The starting design was an 83-residue helical minibinder aimed at a DUF493 domain-containing protein from Xanthomonadales.

Target sequence: MSAETGTDGESAQGLVFPSNHVLIAMGPADDEFRAGLLAALEQAGARRTEAAIDHRYSRTGRYQSVHVEVYVESREELEALYAVIKAHPGVVYRL

Starting design: SELSEEERERYLREDRLLQEYLDDRLVELADDEDYPEEVVEDIGDKVTEAFLNVPYNVPNAEKKFGTEVYEIYQEARKEALSQ

This is the structural model for those sequences.
């Protein structure tokens, strides 16, 4: 029995698989960044769902956050896609 | 390790909401002139590590990631759970 006080509502449950996950990549606000990112994910075998690609611009318009929903069966599959995003030119962060 | 369907749907919704709040916070930092892009990239890497591994259950999470990353993550988690 743990008596340690943690954050209320904190769960020991990790990410759930299989499931749909949204991959987020944030980088330059140009169309070429977004198109190149989608091509890289496709080349890596990402299994996109029927959800439309969503993107939104930062407040200043300098950046965009691109949201791509994919179906993944394991943490390993998800982490492989994150690595693809990380390696893509211009990505500032990924989620 | 066996979740009811209701529990599974709840965790997926909570994870998605957390992700959205984290993204909102990070993109705001990127627009902030006080945060060079390299700094935002470093913060983002740590936030993503936390999101993928649930490190707030790990001792020394604040020491491992720093106060700013920890606070960003905890605030986003608090907002997500309040839904």
């Amino acid at each position: 029995m743990s008596a340690e006080t943690g954050t209320d509502g904190e769960s020991a449950q990790g990410l759930v698989f299989p499931s749909n996950h949204v991959l987020i990549a944030m980088g330059p606000a140009d169309d070429e960044f977004r198109a190149g990112l989608l091509a890289a994910l496709e080349q890596a075998g990402a299994r996109r769902t029927e959800a439309a690609i969503d993107h939104r611009y930062s407040r200043t318009g300098r950046y965009q956050s691109v949201h791509v929903e994919v179906y993944v069966e394991s943490r390993e599959e998800l982490e492989a896609l994150y690595a693809v995003i990380k390696a893509h030119p211009g990505v500032v962060y990924r989620l | 390790s066996e979740l009811s369907e209701e529990e599974r749907e709840r965790y997926l919704r909570e994870d998605r909401l957390l992700q959205e709040y984290l993204d909102d916070r990070l993109v705001e930092l990127a627009d902030d002139e006080d945060y060079p892009e390299e700094v935002v990239e470093d913060i983002g890497d740590k936030v993503t590590e936390a999101f993928l591994n649930v490190p707030y259950n790990v001792p020394n999470a604040e020491k491992k990631f720093g106060t700013e990353v920890y606070e960003i993550y905890q605030e986003a988690r608090k907002e997500a759970l309040s839904q």

All structures and binding changes described here came from a computational model, and none was observed experimentally.

The binder's first helix lay across the target's strands, running from the loop around the target's V16, past I24 and Y93, to the loop around T60. Its second helix followed the target's last residues, V92 to L95, and reached the helical residues R75, Y82 and K86.

The first round swapped D45Q in the second helix, where the aspartate formed salt bridges with the target's K86 and R94. Predicted binding persisted essentially unchanged, so the swap was not kept. Glutamine only grazed K86, suggesting that these salt bridges contributed little overall.

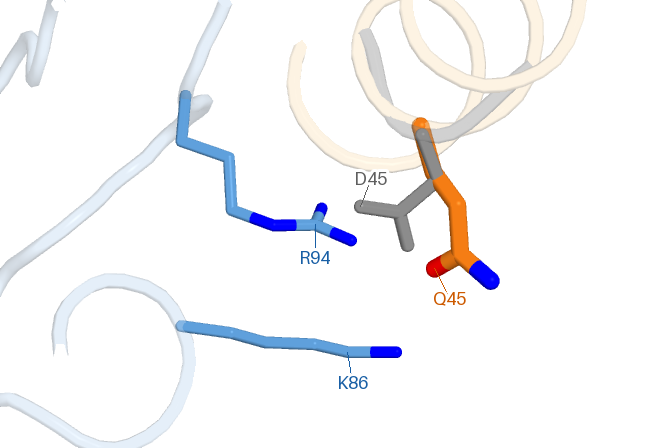
D45Q is shown with the target's K86 and R94, with the old side chain gray, the new one orange and target residues blue. Only one of the repeated predictions is pictured each time, with dashes for its possible hydrogen bonds; a bond that most other predictions lack is treated as absent in the text.

Next came V47Q, at a second-helix valine that just brushed the target's L95. Of the two designs, the better predicted binder was the original. Glutamine made fuller contact with L95, but its polar amide was probably a poor partner for a leucine.

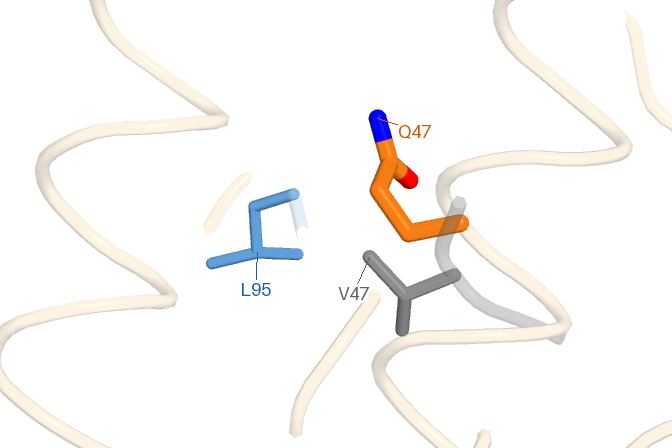
V47Q is shown with the target's L95.

Round three combined R16K, L26A, A30M and E37S. In the first helix, R16 touched the target's V22 and hydrogen-bonded to H67, L26 rested on Y93 and L95, and A30 met Y63. In the second, E37 hydrogen-bonded to the target's Y63 and touched V92. The modelled complex seemed far more loosely bound. The binder shifted, its K16 and S37 made only glancing contact, and A26 lost the target's L95. M30 reached the target's M26 and V92 as well, but the losses apparently outweighed this, and no single swap could be blamed.

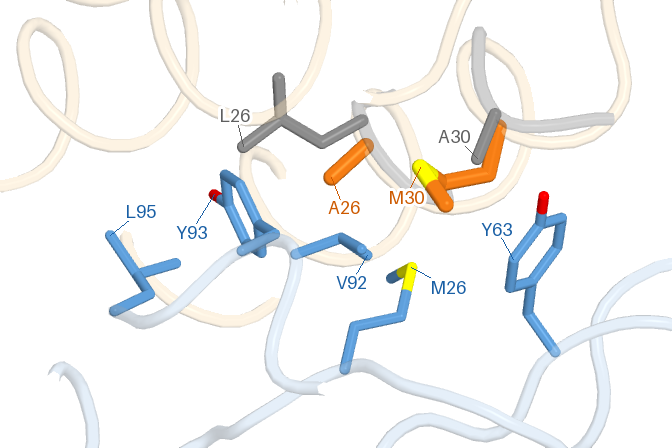
A30M and L26A are shown with the target's M26, Y63, V92, Y93 and L95.

R77L replaced a fourth-helix arginine that leaned on the target's E10. It was predicted to leave the binder about as able to bind as before. Leucine found no lasting partner, so this outlying contact appeared dispensable.

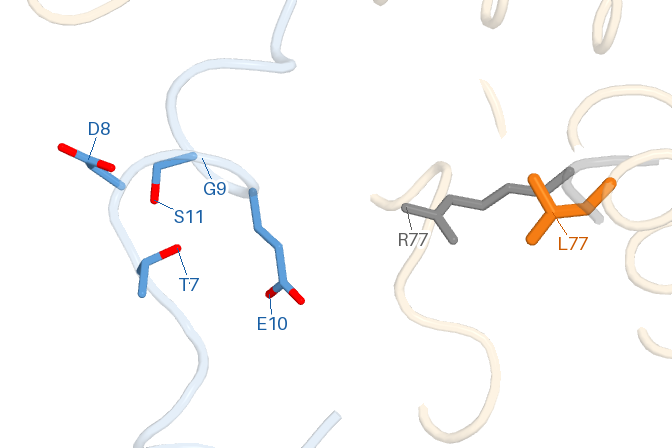
R77L is shown with the target's T7 through S11.

Y11R changed a first-helix tyrosine lying against the target's Q13. This variant was expected to bind about as avidly as the best design so far. Arginine settled on the target's V16 instead, perhaps trading one modest contact for another.

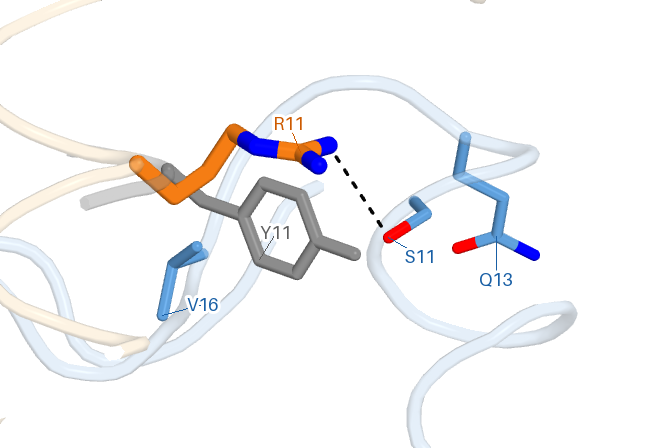
Y11R is shown with the target's S11, Q13 and V16.

Round six joined R8Y, L26I, V27H and V47I. The binder's R8 touched the target's V16 and hydrogen-bonded to the P18 backbone, while L26 covered Y93 and L95. Its V27 met the target's M26, S58 and Y93, and V47 grazed L95. Here, predicted binding got much worse. The binder moved, and although its H27 gained a hydrogen bond to the target's S65, Y8 lost the bond to P18 and I26 lost L95. The shift may have cost more than the new contacts repaid, but the swaps could not be judged separately.

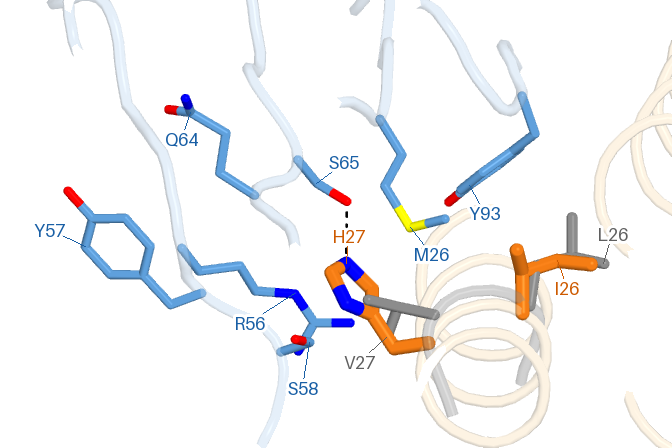
V27H and L26I are shown with the target's M26, S58, Q64, S65 and Y93.

L81R altered a fourth-helix leucine with no persistent target contact. Computed binding held roughly steady. Arginine found no partner either, as might be expected away from the interface.

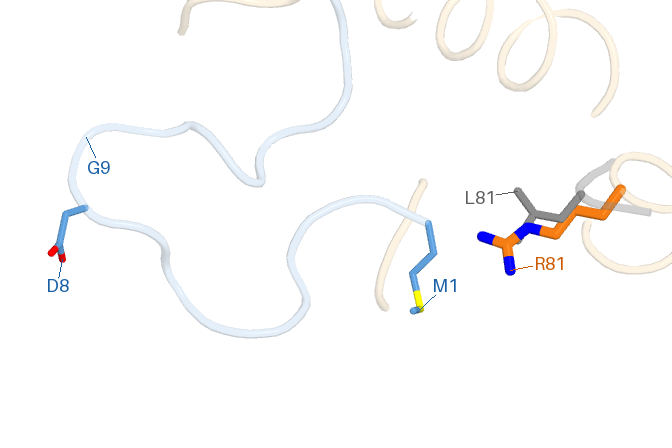
L81R is shown with the target's M1, D8 and G9.

V47E returned to the valine at the fringe of the target's L95. Between this variant and the best design so far, the prediction favored the latter. Glutamate made no stable contact, and the binder shifted, loosening its first helix from the target's Q13, L15 and S19. Together with V47Q, this suggested that the position disfavored polar side chains.

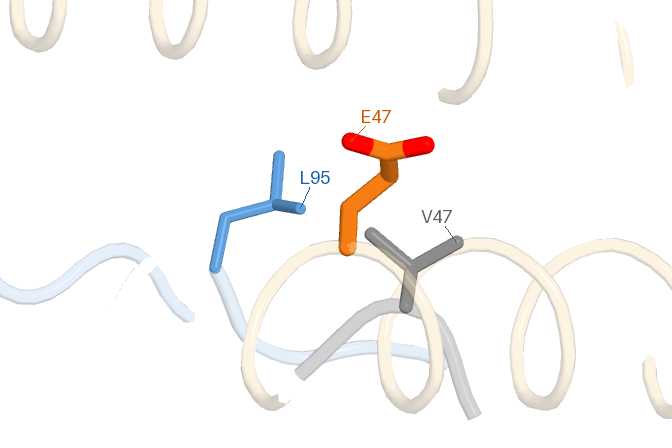
V47E is shown with the target's L95.

D23N changed the middle of the first helix. The aspartate lay against the target's I24 and Y93, formed a salt bridge with R56, and hydrogen-bonded to S65, H67 and Y93. The modelled complex seemed more tightly bound, and this became the best design so far. Asparagine gave up R56 and H67 but kept the I24 contact and the bonds to S65 and Y93. Burying a charge means stripping away its water, so a neutral amide of similar shape may have fitted this partly hydrophobic site more cheaply.

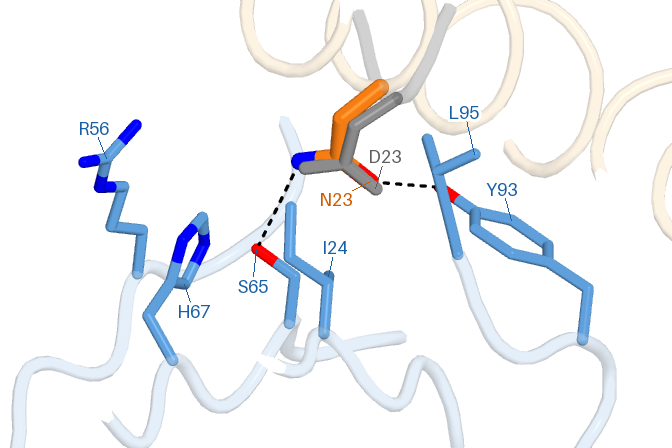
D23N is shown with the target's I24, R56, S65, H67 and Y93.

Round ten added Y11L, T48H, F51Y and V58L to that design. The binder's Y11 touched the target's Q13, and its loop residue V58 had no regular partner. In the second helix, T48 touched the target's R94 and L95 and hydrogen-bonded to the R94 backbone, while F51 rested on L95. The set was predicted to leave the binder better able to bind, and all four swaps were carried forward alongside D23N. In a shifted pose, the binder's L11 met the target's V16, H48 lay against Y82 and R94, and Y51 added H21, while L58 stayed free. Broader contact from the rings at 48 and 51 plausibly helped, though no swap was tested alone.

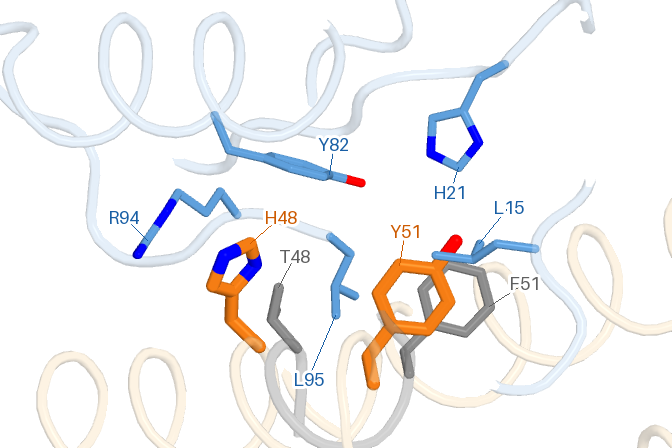
F51Y and T48H are shown with the target's L15, H21, Y82, R94 and L95.

P55S replaced a loop proline resting on the target's Q13. The variant was expected to bind about as avidly as the best design so far and was not adopted. Serine kept the contact and hydrogen-bonded to the Q13 backbone, but such a bond may gain little where water competes.

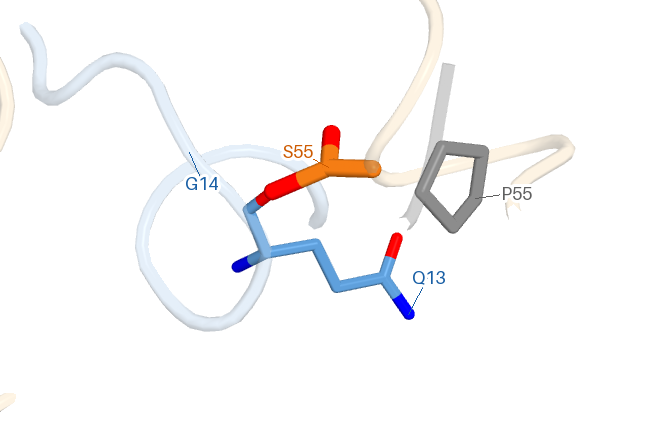
P55S is shown with the target's Q13 and G14.

E41A shortened a second-helix glutamate that touched the target's V92. Predicted binding stayed about where it was. Alanine still reached V92, suggesting that the acidic tip was unnecessary.

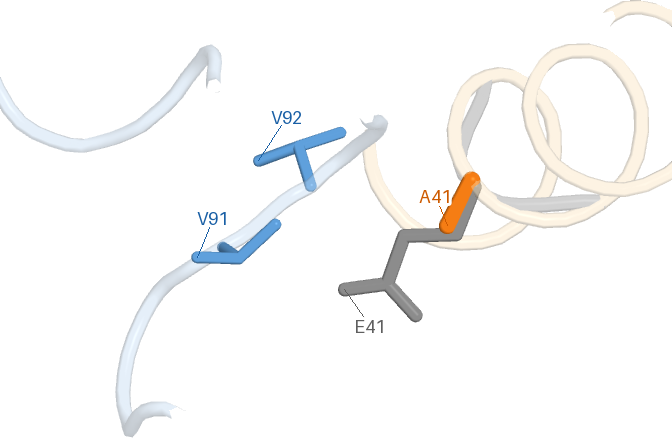
E41A is shown with the target's V91 and V92.

Round thirteen combined S1E, R16I, L26K and E37M. The binder's S1 had no settled contact, and its R16 touched the target's V22 while sitting near the like-charged R56. Its L26 covered the target's Y93 and L95, and E37 touched V92 and hydrogen-bonded to Y63. Computed binding deteriorated sharply. The model could not place the binder reliably, so no new contacts could be read. A charged lysine facing Y93 and L95 was a plausible culprit, but only one among several.

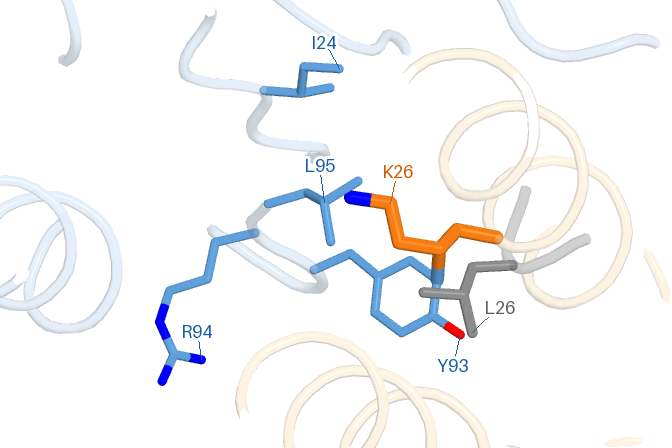
L26K is shown with the target's I24, Y93, R94 and L95.

D45E lengthened the aspartate paired with the target's K86 and R94. Neither this variant nor the best design so far was the clearly better predicted binder. Glutamate preserved the salt bridges, and with the earlier glutamine result, this pointed to a tolerant position.

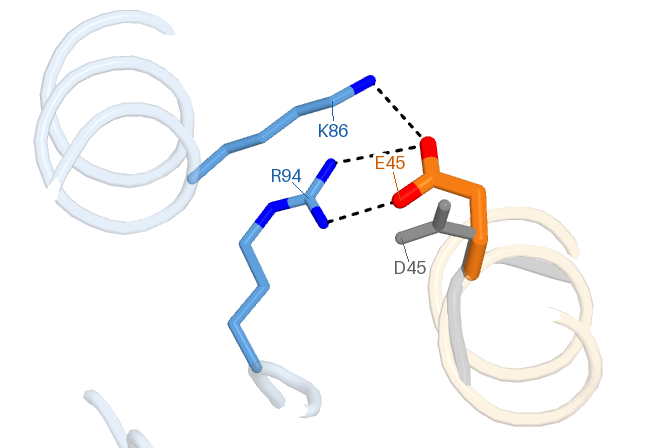
D45E is shown with the target's K86 and R94.

V27M enlarged a first-helix valine that touched the target's S58 and hydrogen-bonded to Y93 through its backbone. The modelled complex seemed about as tightly bound. Methionine kept both and reached the target's M26, Y57, Q64 and S65. The extra contacts did not explain the flat result.

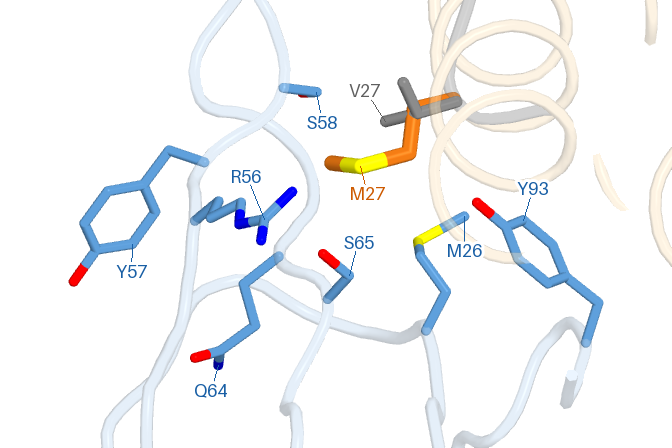
V27M is shown with the target's M26, Y57, S58, Q64, S65 and Y93.

Round sixteen brought R8F, L12I, L26Q and N53T. The binder's R8 and L12 touched the target's V16, with R8 also bonding to the P18 backbone. Its L26 covered the target's Y93 and L95, and N53 hydrogen-bonded to R75. The set was predicted to leave the binder less able to bind. The binder's F8 and I12 retained the target's V16, but the P18 bond vanished, Q26 lost L95, and T53 only skimmed R75. Any of these losses could have contributed.

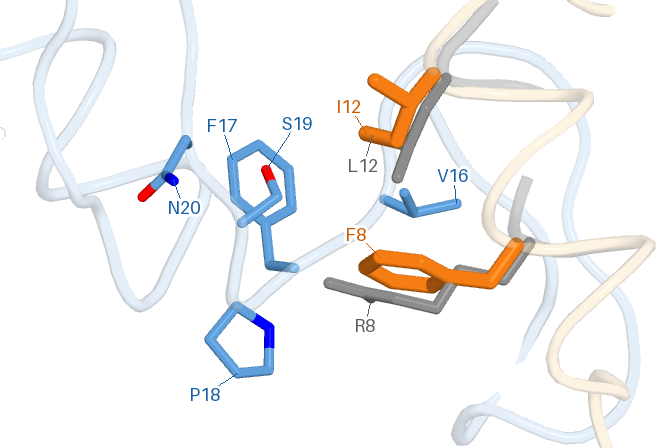
R8F and L12I are shown with the target's V16 through N20.

K46F replaced a second-helix lysine that had no consistent target contact. This variant was expected to bind less avidly than the best design so far. Phenylalanine found no partner either, leaving the decline unexplained by the contacts.

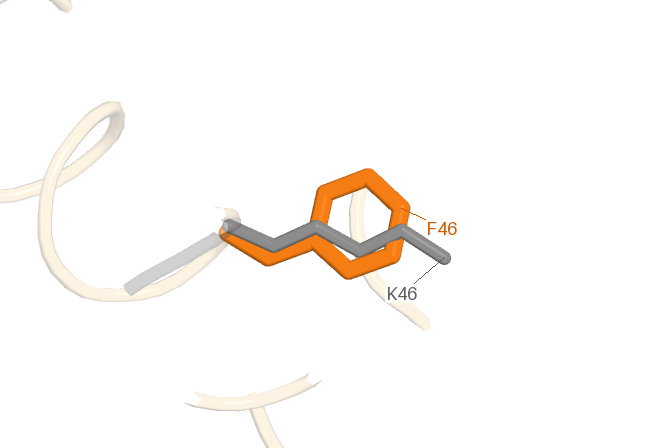
K46F is shown with no target residue close enough to be drawn.

The best design overall came from round ten and carried Y11L, D23N, T48H, F51Y and V58L. It was predicted to bind better than the start, with a confidently modelled interface.

Final design: SELSEEERERLLREDRLLQEYLNDRLVELADDEDYPEEVVEDIGDKVHEAYLNVPYNLPNAEKKFGTEVYEIYQEARKEALSQ

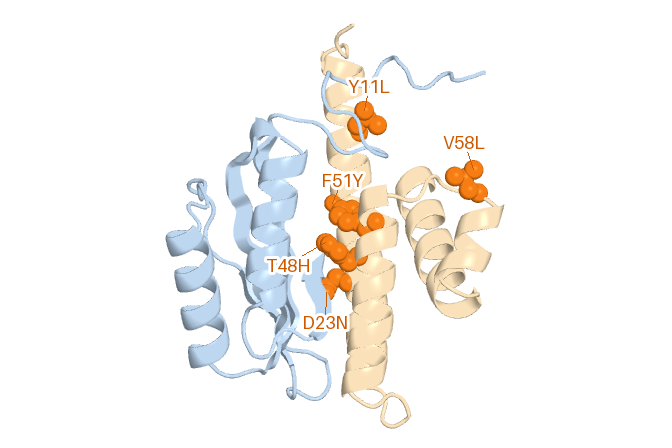
The whole final complex is shown with the target pale blue, the binder pale orange and side chains differing from the start as orange spheres.

For this target, the predictions favored a neutral hydrogen-bonding side chain at binder position 23, against the target's I24, S65 and Y93. Asparagine there was the only swap shown to help on its own. They also appeared to favor leucine at 26, covering the target's Y93 and L95. Every set that replaced it fared worse, although it never changed alone. The same caution applied to keeping the binder's R8 by the target's P18, R16 by V22 and E37 by Y63. Histidine at 48 and tyrosine at 51, facing the target's Y82, R94, H21 and L95, were favored as part of a group.

Binder positions 11, 27, 41, 45, 55, 77 and 81 tolerated the single swaps tried, and extra contacts alone did not reliably improve predicted binding. The predictions argued against glutamine or glutamate at 47, phenylalanine at 46, and a return to the charged aspartate at 23.